An arginine, long and positively charged, sits in a short helical stretch of the target, a soluble ligand binding domain-containing protein from Geoalkalibacter. The binder is a nanobody, numbered sequentially along its chain rather than by an antibody scheme. Nobody has measured binding here: every structure and outcome is a computed prediction.

Target: MNARQGVLLLIGTILTFLLLNQGRLLFSVQELPAPAPAPSSQIIVEIAAGVPRPGIYQFSDGLLWPAVISLTDLDCVRSAQQSSFPDASVANGQRLAFSCNSLNKLEVETSWMSAAHRMALGVSLHPDRMSLDDWQALPGIGPRLAERIEQDRQLNGDFERIDRLRRVKGIGAGRISQWRKFFLK

Starting binder: QVQLQESGGGLVQAGGSLRLSCAASGSISSIASIDWDRQAPGKQRELVATIYMLGSIKYADSVKGRFTISRDNAKNTVYLQMNSLKPEDTAVYYCNAINYSSSGIPNNYWGQGTQVTVSS

In silico complex, binder last:
């Protein structure tokens, strides 16, 4: 079911339009021939404080960066200044912090929603998208193990998948089996 | 590709009212803002009012309290209600839509303009 939702309802009939799939995002990416994620999956993103309508937004048809910029209502979106975006589309579970810099240019900082929020909202975790606090949301991980996991990633590279955590001292097959349900396969 | 069509201009006496319309079509789902700008003879184009995607609104000081911008999503149309018109409001009024490309370059789309003439 279409789940385009958010603060748009608070702005009257325009918000209702967006929440009823009427506010469809850009249907084609004319400037980027690069590969994009499949647009058929549900996308949940958090827009951080610093815009008039922060919060968690849900889209049923994927999410392209031009469309998410349109949700900022920031003055600098009218600027001719160029902004760089990391990818053609927004990833599921991203946290987006938009601001206007001193040159009136739109900037975005990207990070990930907390693991607690991702788990509650049914967004899969990824071992390379976890903060120290995020690791501690999993059963059996305290501060010292969380630090060991992140130190290992910094020294030996990204894990790519949850099964690779076996390389971390103190993590065996039993723990990985317990955690696998929260992660992408 | 956003296309904009203005209407509702005309001749009006000072103190009167007009309502301008800007109908949008094409790739409108990603529009970040729609502006009304105006250009008087011999002057540079100036911003009059802006409505953003989520409904935030801004006005130029010279029109604040007299002009109201609003939007009807069922018709994909933005309106400028102009009250208490003054001869200084005489200009061609343009709507301008702004969206972003995937590379972050803002694109501007302009209508053809509609003439507003306020007689004293």
């Amino acid at each position: 079911m279409n789940a385009r939702q958010g603060v748009l309802l608070l702005i009257g009939t325009i918000l209702t339009f967006l929440l009823l799939n009427q506010g469809r995002l850009l249907f084609s990416v004319q400037e980027l021939p690069a590969p994009a994620p499949a647009p058929s999956s549900q996308i949940i993103v958090e827009i951080a404080a610093g815009v008039p309508r922060p919060g968690i937004y849900q889209f049923s048809d994927g999410l392209l960066w031009p469309a998410v910029i349109s949700l900022t209502d920031l003055d600098c979106v009218r600027s001719a200044q160029q902004s760089s975006f990391p990818d053609a589309s927004v990833a599921n579970g991203q946290r987006l912090a938009f601001s206007c810099n001193s040159l009136n240019k739109l900037e975005v900082e990207t990070s990930w929603m907390s693991a607690a929020h991702r788990m509650a909202l049914g967004v899969s975790l990824h071992p390379d998208r976890m903060s120290l606090d995020d690791w501690q949301a999993l059963p059996g991980i305290g501060p010292r193990l969380a630090e060991r996991i992140e130190q290992d990633r910094q020294l030996n590279g990204d894990f790519e998948r949850i099964d690779r955590l076996r390389r971390v001292k103190g993590i065996g097959a039993g723990r990985i089996s317990q955690w696998r349900k929260f992660f992408l396969k | 590709q956003v296309q904009l069509q203005e209407s509702g201009g005309g001749l009006v006496q000072a103190g009167g009212s007009l309502r301008l319309s800007c109908a949008a079509s094409g790739s409108i789902s990603s529009i970040a803002s729609i502006d009304w700008d105006r250009q008087a003879p011999g002057k540079q184009r100036e911003l009059v009012a802006t409505i953003y995607m989520l409904g935030s609104i801004k006005y130029a000081d010279s029109v604040k309290g007299r002009f109201t911008i609003s939007r009807d999503n069922a018709k994909n149309t933005v309106y400028l209600q102009m009250n208490s018109l003054k001869p200084e409001d005489t200009a061609v009024y343009y709507c301008n839509a702004i969206n972003y490309s995937s590379s972050g370059i803002p694109n501007n789309y302009w209508g053809q303009g509609t003439q507003v003439t306020v007689s004293s």

Mutated residues always belong to the binder, and the residues they touch belong to the target.

## Trial 1: position 105

Q: The starting design has no reliably modelled pose, so Ile105 in CDR3 has no contacts to assign. Ile105 to Thr: keep or toss, for predicted binding?

A: Keep; predicted binding improves. Thr105 only grazes Gln82. A polar side chain may suit that polar loop, but so faint a contact explains little.

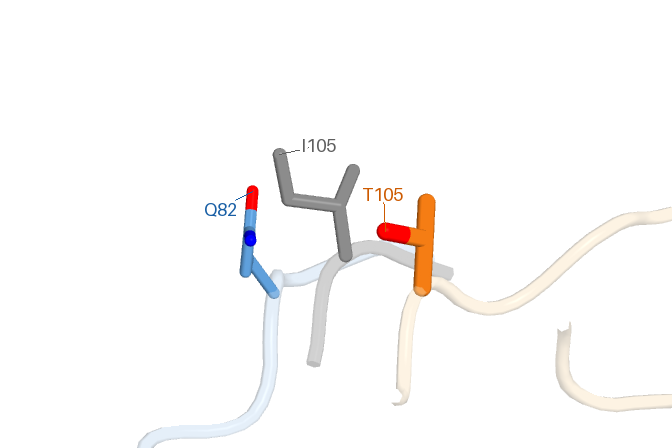
Ile105 to Thr near Gln82, with the old side chain gray, the new one orange and target residues blue. The close-ups each come from a single predicted structure, whose polar contacts are dashed; some don't hold up in repeat predictions, and the text doesn't count them.

## Trial 2: position 33

Q: Ser33 in CDR1 brushes Arg78. True or false: compared with the best design so far, Ser33 to Leu changes predicted binding very little.

A: False; predicted binding improves greatly, and Leu33 is carried forward. It rests against Val77 and Arg78, probably covering the valine and the arginine's hydrocarbon stem as serine cannot. The pose shifts: binder Thr50 gains a hydrogen bond to Arg78, while binder Tyr52 leaves Arg78 for Ser70 and the Leu74 backbone. Binder Ser30 and Met53 lose contacts with Ser70.

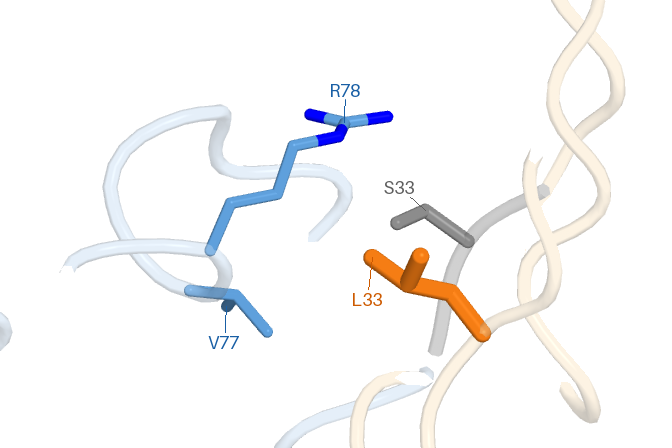
Ser33 to Leu, with target Val77 and Arg78.

## Trial 3: position 52

Q: Tyr52 in CDR2 lies against Ser70, Asp73 and Leu74, hydrogen bonding to the backbone of the last two. What does Tyr52 to Phe do to predicted affinity?

A: It leaves it about level, so Tyr52 stays. Phenylalanine loses the hydrogen bonds but touches the same three residues, and binder Ala32 and Leu54 settle against Ser70. The ring seems to matter more than its hydroxyl.

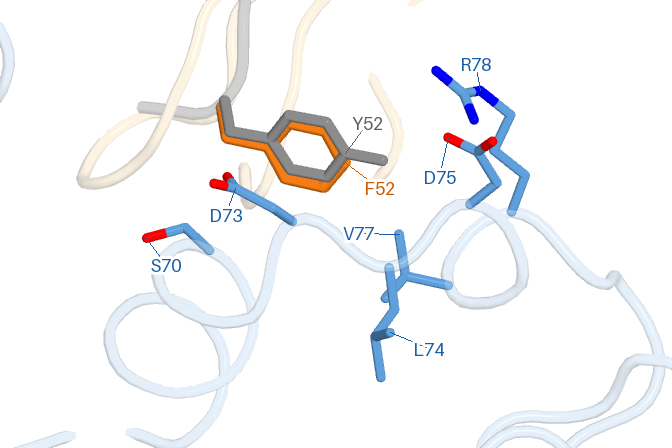
Tyr52 to Phe, with target Ser70, Asp73 and Leu74.

## Trial 4: positions 100 and 104

Q: In CDR3, Tyr100 nestles against Pro66, Ile69, Val77 and Phe85 and hydrogen bonds to the Val77 backbone. Gly104 skims Ser83 and Phe85. True or false: Tyr100 to Arg with Gly104 to Asn would boost predicted affinity.

A: False; predicted affinity falls sharply, and no dependable pose remains. A charged arginine is probably a poor match for the hydrophobic patch under the tyrosine, though asparagine could also disturb the loop.

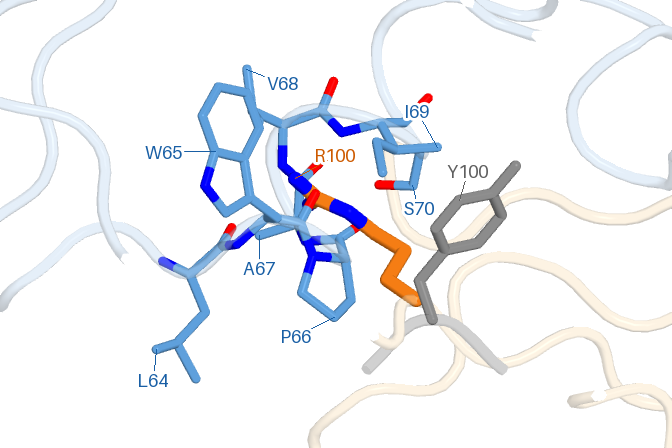
Tyr100 to Arg, laid onto the earlier pose, near target Pro66 and Ile69.

## Trial 5: position 35

Q: Asp35 in CDR1 forms a salt bridge with Arg78. Asp35 to Gly: keep or toss, for predicted binding?

A: Toss; predicted binding is far worse, and the binder cannot be placed with confidence. Glycine offers the arginine no countercharge, and this lone mutation suggests that the salt bridge anchors the interface.

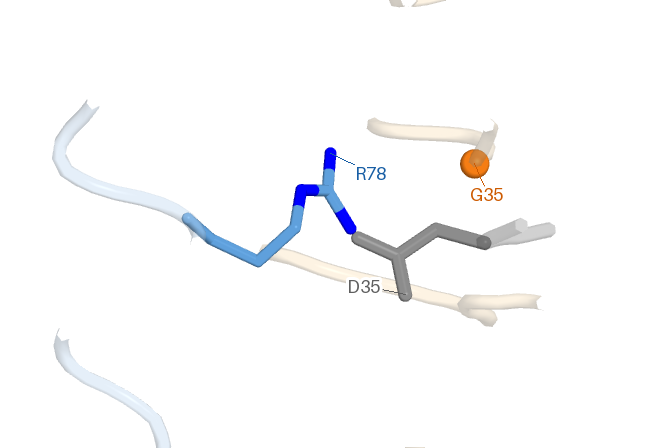
Asp35 to Gly, with target Arg78.

## Trial 6: position 32

Q: Ala32 in CDR1 lightly touches Pro66, Ile69 and Ser70. True or false: Ala32 to Trp changes predicted binding very little.

A: False; predicted binding deteriorates badly, leaving no trustworthy pose. The double ring is probably too large for the space beside this target helix.

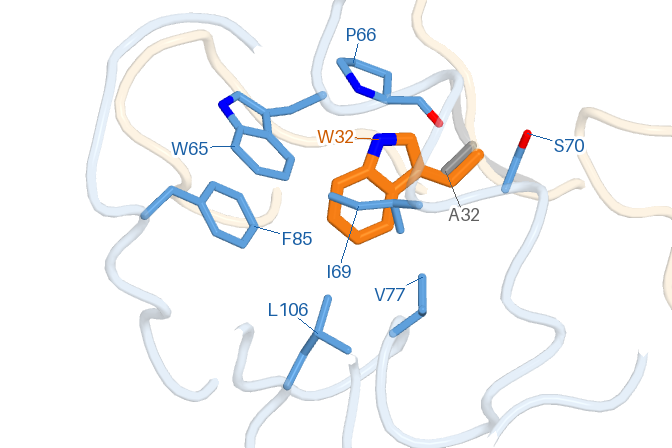
Ala32 to Trp, laid onto the earlier pose, with target Pro66, Ile69 and Ser70.

## Trial 7: position 32

Q: Ala32 still sits at the edge of Pro66, Ile69 and Ser70. What does Ala32 to Asn do to predicted affinity?

A: It lowers it greatly, and the pose is again uncertain. Asparagine is much smaller than tryptophan, but its polar amide may find too few hydrogen bond partners on this mostly nonpolar surface.

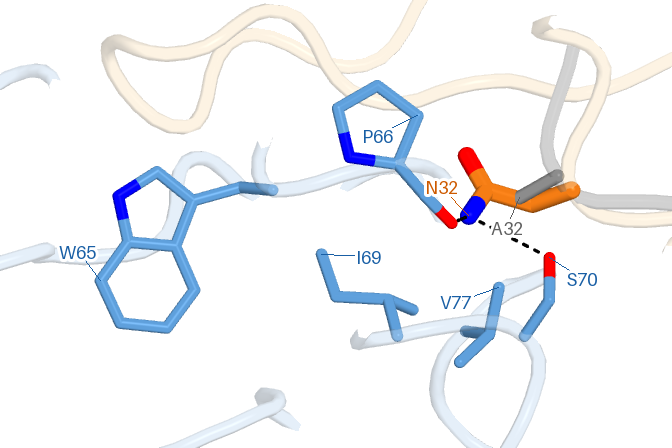
Ala32 to Asn, with target Pro66, Ile69 and Ser70.

## Trial 8: position 32

Q: Start again from Ala32 and its faint contacts with Pro66, Ile69 and Ser70. True or false: Ala32 to Met would boost predicted affinity.

A: False; predicted affinity drops steeply. Met32 does press against all three and Val77, and binder Met53 reaches Pro66 and Ala67. However, binder Tyr52 loses its Asp73 packing and Leu74 backbone bond, and binder Leu54 leaves Ala67. The long side chain may fit only by displacing CDR2.

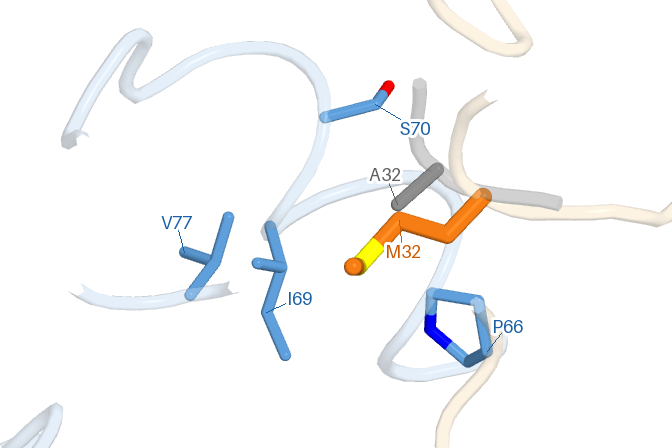
Ala32 to Met, with target Pro66, Ile69, Ser70 and Val77.

## Trial 9: position 105

Q: Thr105 now grazes Gln82 and Ser83. Thr105 to Ile, restoring the original residue: keep or toss, for predicted binding?

A: Either; predicted binding is essentially unaffected, and Thr105 stays. Ile105 just brushes Ser83. With Leu33 in place, this peripheral position appears to matter little.

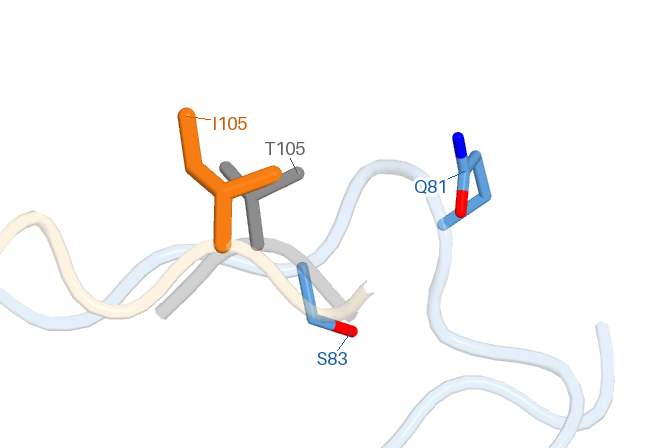
Thr105 to Ile, the old binder laid onto the new pose, with target Gln81 and Ser83.

## Trial 10: positions 35 and 56

Q: Asp35 pairs with Arg78, while Ser56 in CDR2 hydrogen bonds to Asp73 through both backbone and side chain. True or false: Asp35 to Asn with Ser56 to Asn changes predicted binding very little.

A: False; predicted binding deteriorates. The pose shifts, with Asn35 bonding to the Arg78 backbone and Asn56 to the Ser70 backbone. Binder Ala32 and Leu47 gain packing, but binder Tyr52 and Gly55 lose hydrogen bonds. Giving up the salt bridge or the Asp73 bonds could each explain the decline.

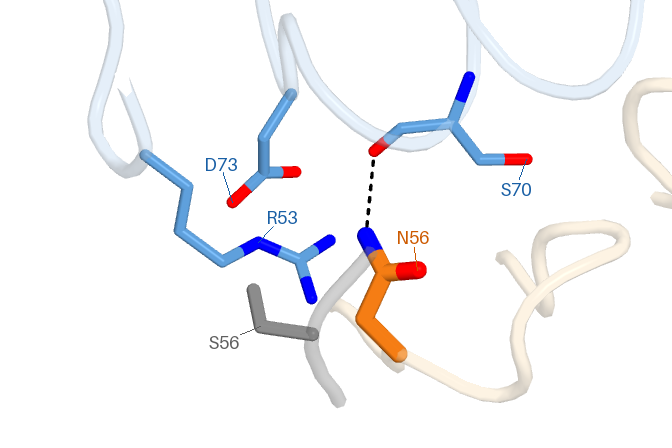
Ser56 to Asn, with target Ser70 and Asp73.

## Trial 11: positions 55 and 104

Q: Gly55 in CDR2 shares a backbone-to-backbone hydrogen bond with Ser70, and Gly104 skims Ser83 and Phe85. What does Gly55 to Pro with Gly104 to Arg do to predicted affinity?

A: It lowers it greatly. Arg104 gains a salt bridge with Asp87, but Pro55 has no lasting contact, the pose shifts, and binder Ser56 loses both bonds to Asp73. Proline lacks a backbone NH and restricts the loop, making it a plausible cause, although neither mutation is tested alone.

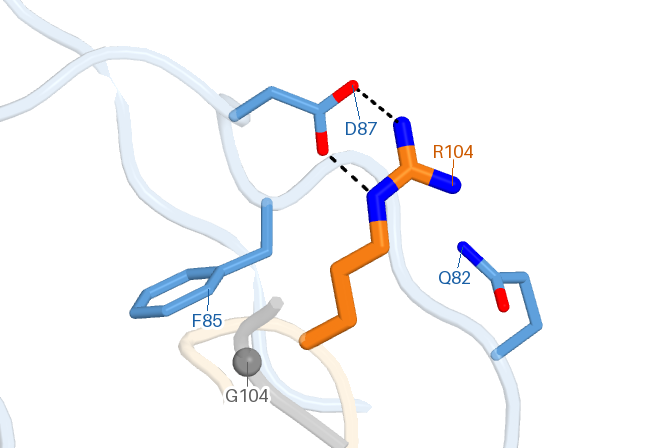
Gly104 to Arg, the old binder laid onto the new pose, with target Phe85 and Asp87.

## Trial 12: positions 54 and 56

Q: Leu54 in CDR2 rests against Ala67 and Leu71, and its backbone bonds to Ser70. Ser56 bonds to Asp73. True or false: Leu54 to Ile with Ser56 to Ala would boost predicted affinity.

A: False; predicted affinity goes far down. In a shifted pose, Ile54 meets Pro52 and Leu71, while Ala56 touches Asp73 without hydrogen bonding. The Ser70 bonds from binder positions 54 and 55 also vanish. Isoleucine's branching, the missing hydroxyl or both may unseat the loop.

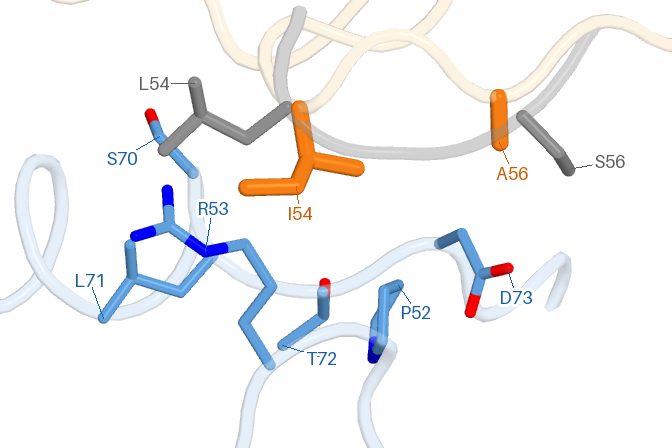
Leu54 to Ile and Ser56 to Ala, the old binder laid onto the new pose, with target Pro52, Leu71 and Asp73.

## Trial 13: positions 32 and 106

Q: Ala32 lightly touches Pro66, Ile69 and Ser70, and Pro106 in CDR3 leans on Ala80. Ala32 to Val with Pro106 to Ser: keep or toss, for predicted binding?

A: Keep both; predicted binding improves. Val32 fits against Pro66, Ile69, Ser70 and Val77, perhaps because it is nonpolar yet more compact than methionine. Ser106 hydrogen bonds to the backbones of Ser79 and Gln81, offering a hydroxyl and an NH that proline lacks. Either mutation, or both, could supply the gain.

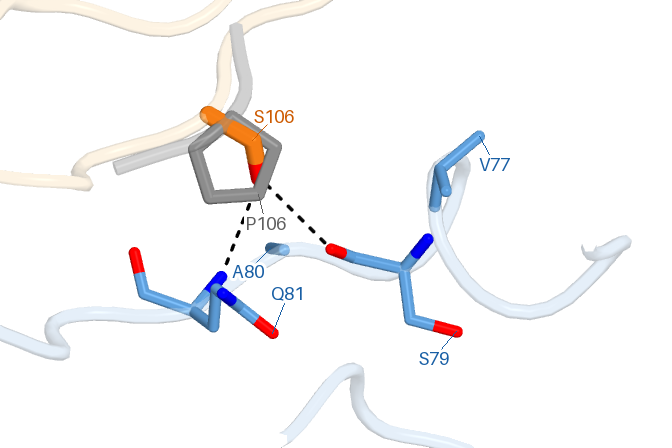
Pro106 to Ser, the old binder laid onto the new pose, with target Ser79, Ala80 and Gln81.

## Trial 14: positions 52 and 103

Q: Tyr52 now lies against Asp73 and Leu74, bonding to Asp75 and the Leu74 backbone. Ser103 in CDR3 grazes Ser83, Ser84 and Phe85. True or false: Tyr52 to Phe with Ser103 to His changes predicted binding very little.

A: True, and neither is carried forward. Phe52 loses the hydrogen bonds but touches Ser70, Asp73 and Leu74. His103 only skims the same loop and Ala88, which suggests a loosely constrained edge position.

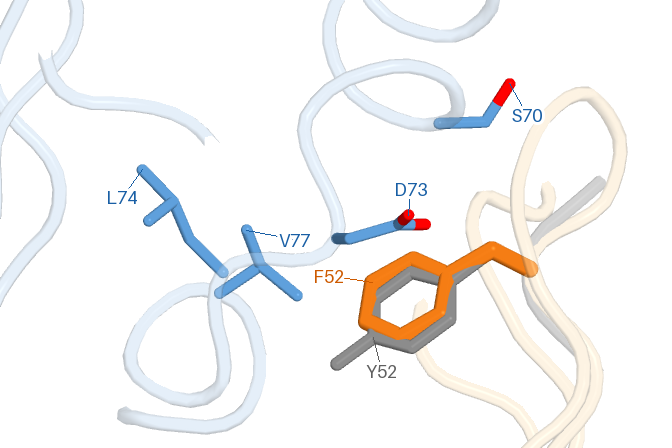
Tyr52 to Phe, the old binder laid onto the new pose, with target Ser70, Asp73 and Leu74.

## Trial 15: position 52

Q: Tyr52 retains its contacts with Asp73, Leu74 and Asp75 in the best design so far. What does Tyr52 to Phe alone do to predicted affinity?

A: It leaves it roughly unchanged, and Tyr52 stays. The ring again covers Ser70, Asp73 and Leu74. The hydroxyl's bonds may merely repay the cost of taking it out of water.

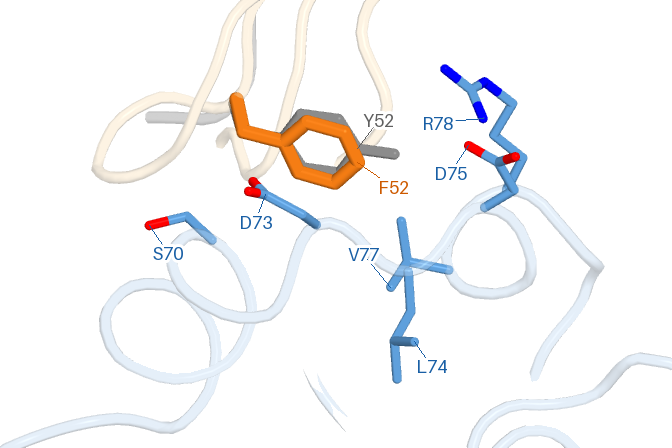
Tyr52 to Phe, with target Ser70, Asp73, Leu74 and Asp75.

## Trial 16: positions 54 and 100

Q: Leu54 contacts Phe59, Ala67, Ser70 and Leu71. Tyr100 contacts Ile69, Val77, Gln81, Phe85 and Leu106, and bonds to the Val77 backbone. True or false: Leu54 to Trp with Tyr100 to Ile would boost predicted affinity.

A: False; predicted affinity falls sharply. Trp54 keeps only Leu71 and a hydrogen bond to the Ser70 backbone, and Ile100 reaches only Ile69. Binder Gly55, Ser102 and Ser106 lose contacts too. Tryptophan may be too bulky and isoleucine too short, but their effects cannot be separated.

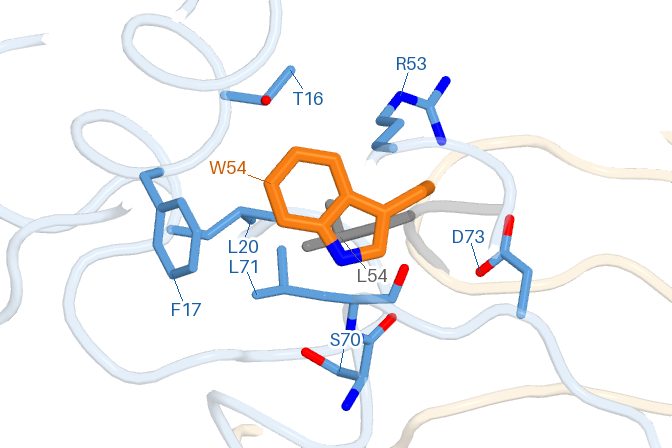
Leu54 to Trp, the old binder laid onto the new pose, with target Ser70 and Leu71.

## What the predictions favor

The best design overall comes from trial 13 and carries Val32, Leu33, Thr105 and Ser106. It has a confidently modelled interface and is predicted to bind far better than the start.

Final binder: QVQLQESGGGLVQAGGSLRLSCAASGSISSIVLIDWDRQAPGKQRELVATIYMLGSIKYADSVKGRFTISRDNAKNTVYLQMNSLKPEDTAVYYCNAINYSSSGTSNNYWGQGTQVTVSS

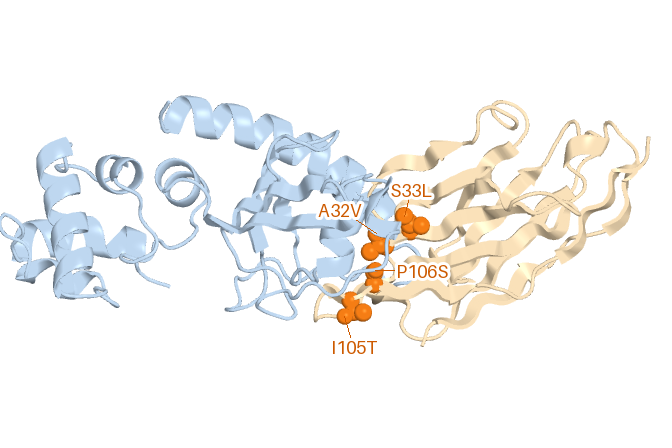
The final complex, target pale blue and binder pale orange, with side chains that differ from the start as orange spheres.

The predictions favor surrounding target Arg78 with a negative charge at binder position 35, a hydrogen bond from Thr50, and nonpolar packing from Leu33 and Ile98. Target Ile69 and Val77 suit a compact nonpolar side chain at binder position 32 and a broad aromatic one at 100. In CDR2, they favor either Tyr or Phe at 52, with Leu54, Gly55 and Ser56 holding the target stretch from Ser70 to Asp73 and Lys58 pairing with target Asp75. Binder Ser106 supplies hydrogen bonds to the target's backbone, while binder positions 103 and 105 appear tolerant.

They disfavor removing the charge at binder position 35, or placing a long, bulky or polar side chain at 32. Replacing binder Tyr100 or disturbing positions 54 to 56 also looks costly, though that evidence comes only from paired mutations.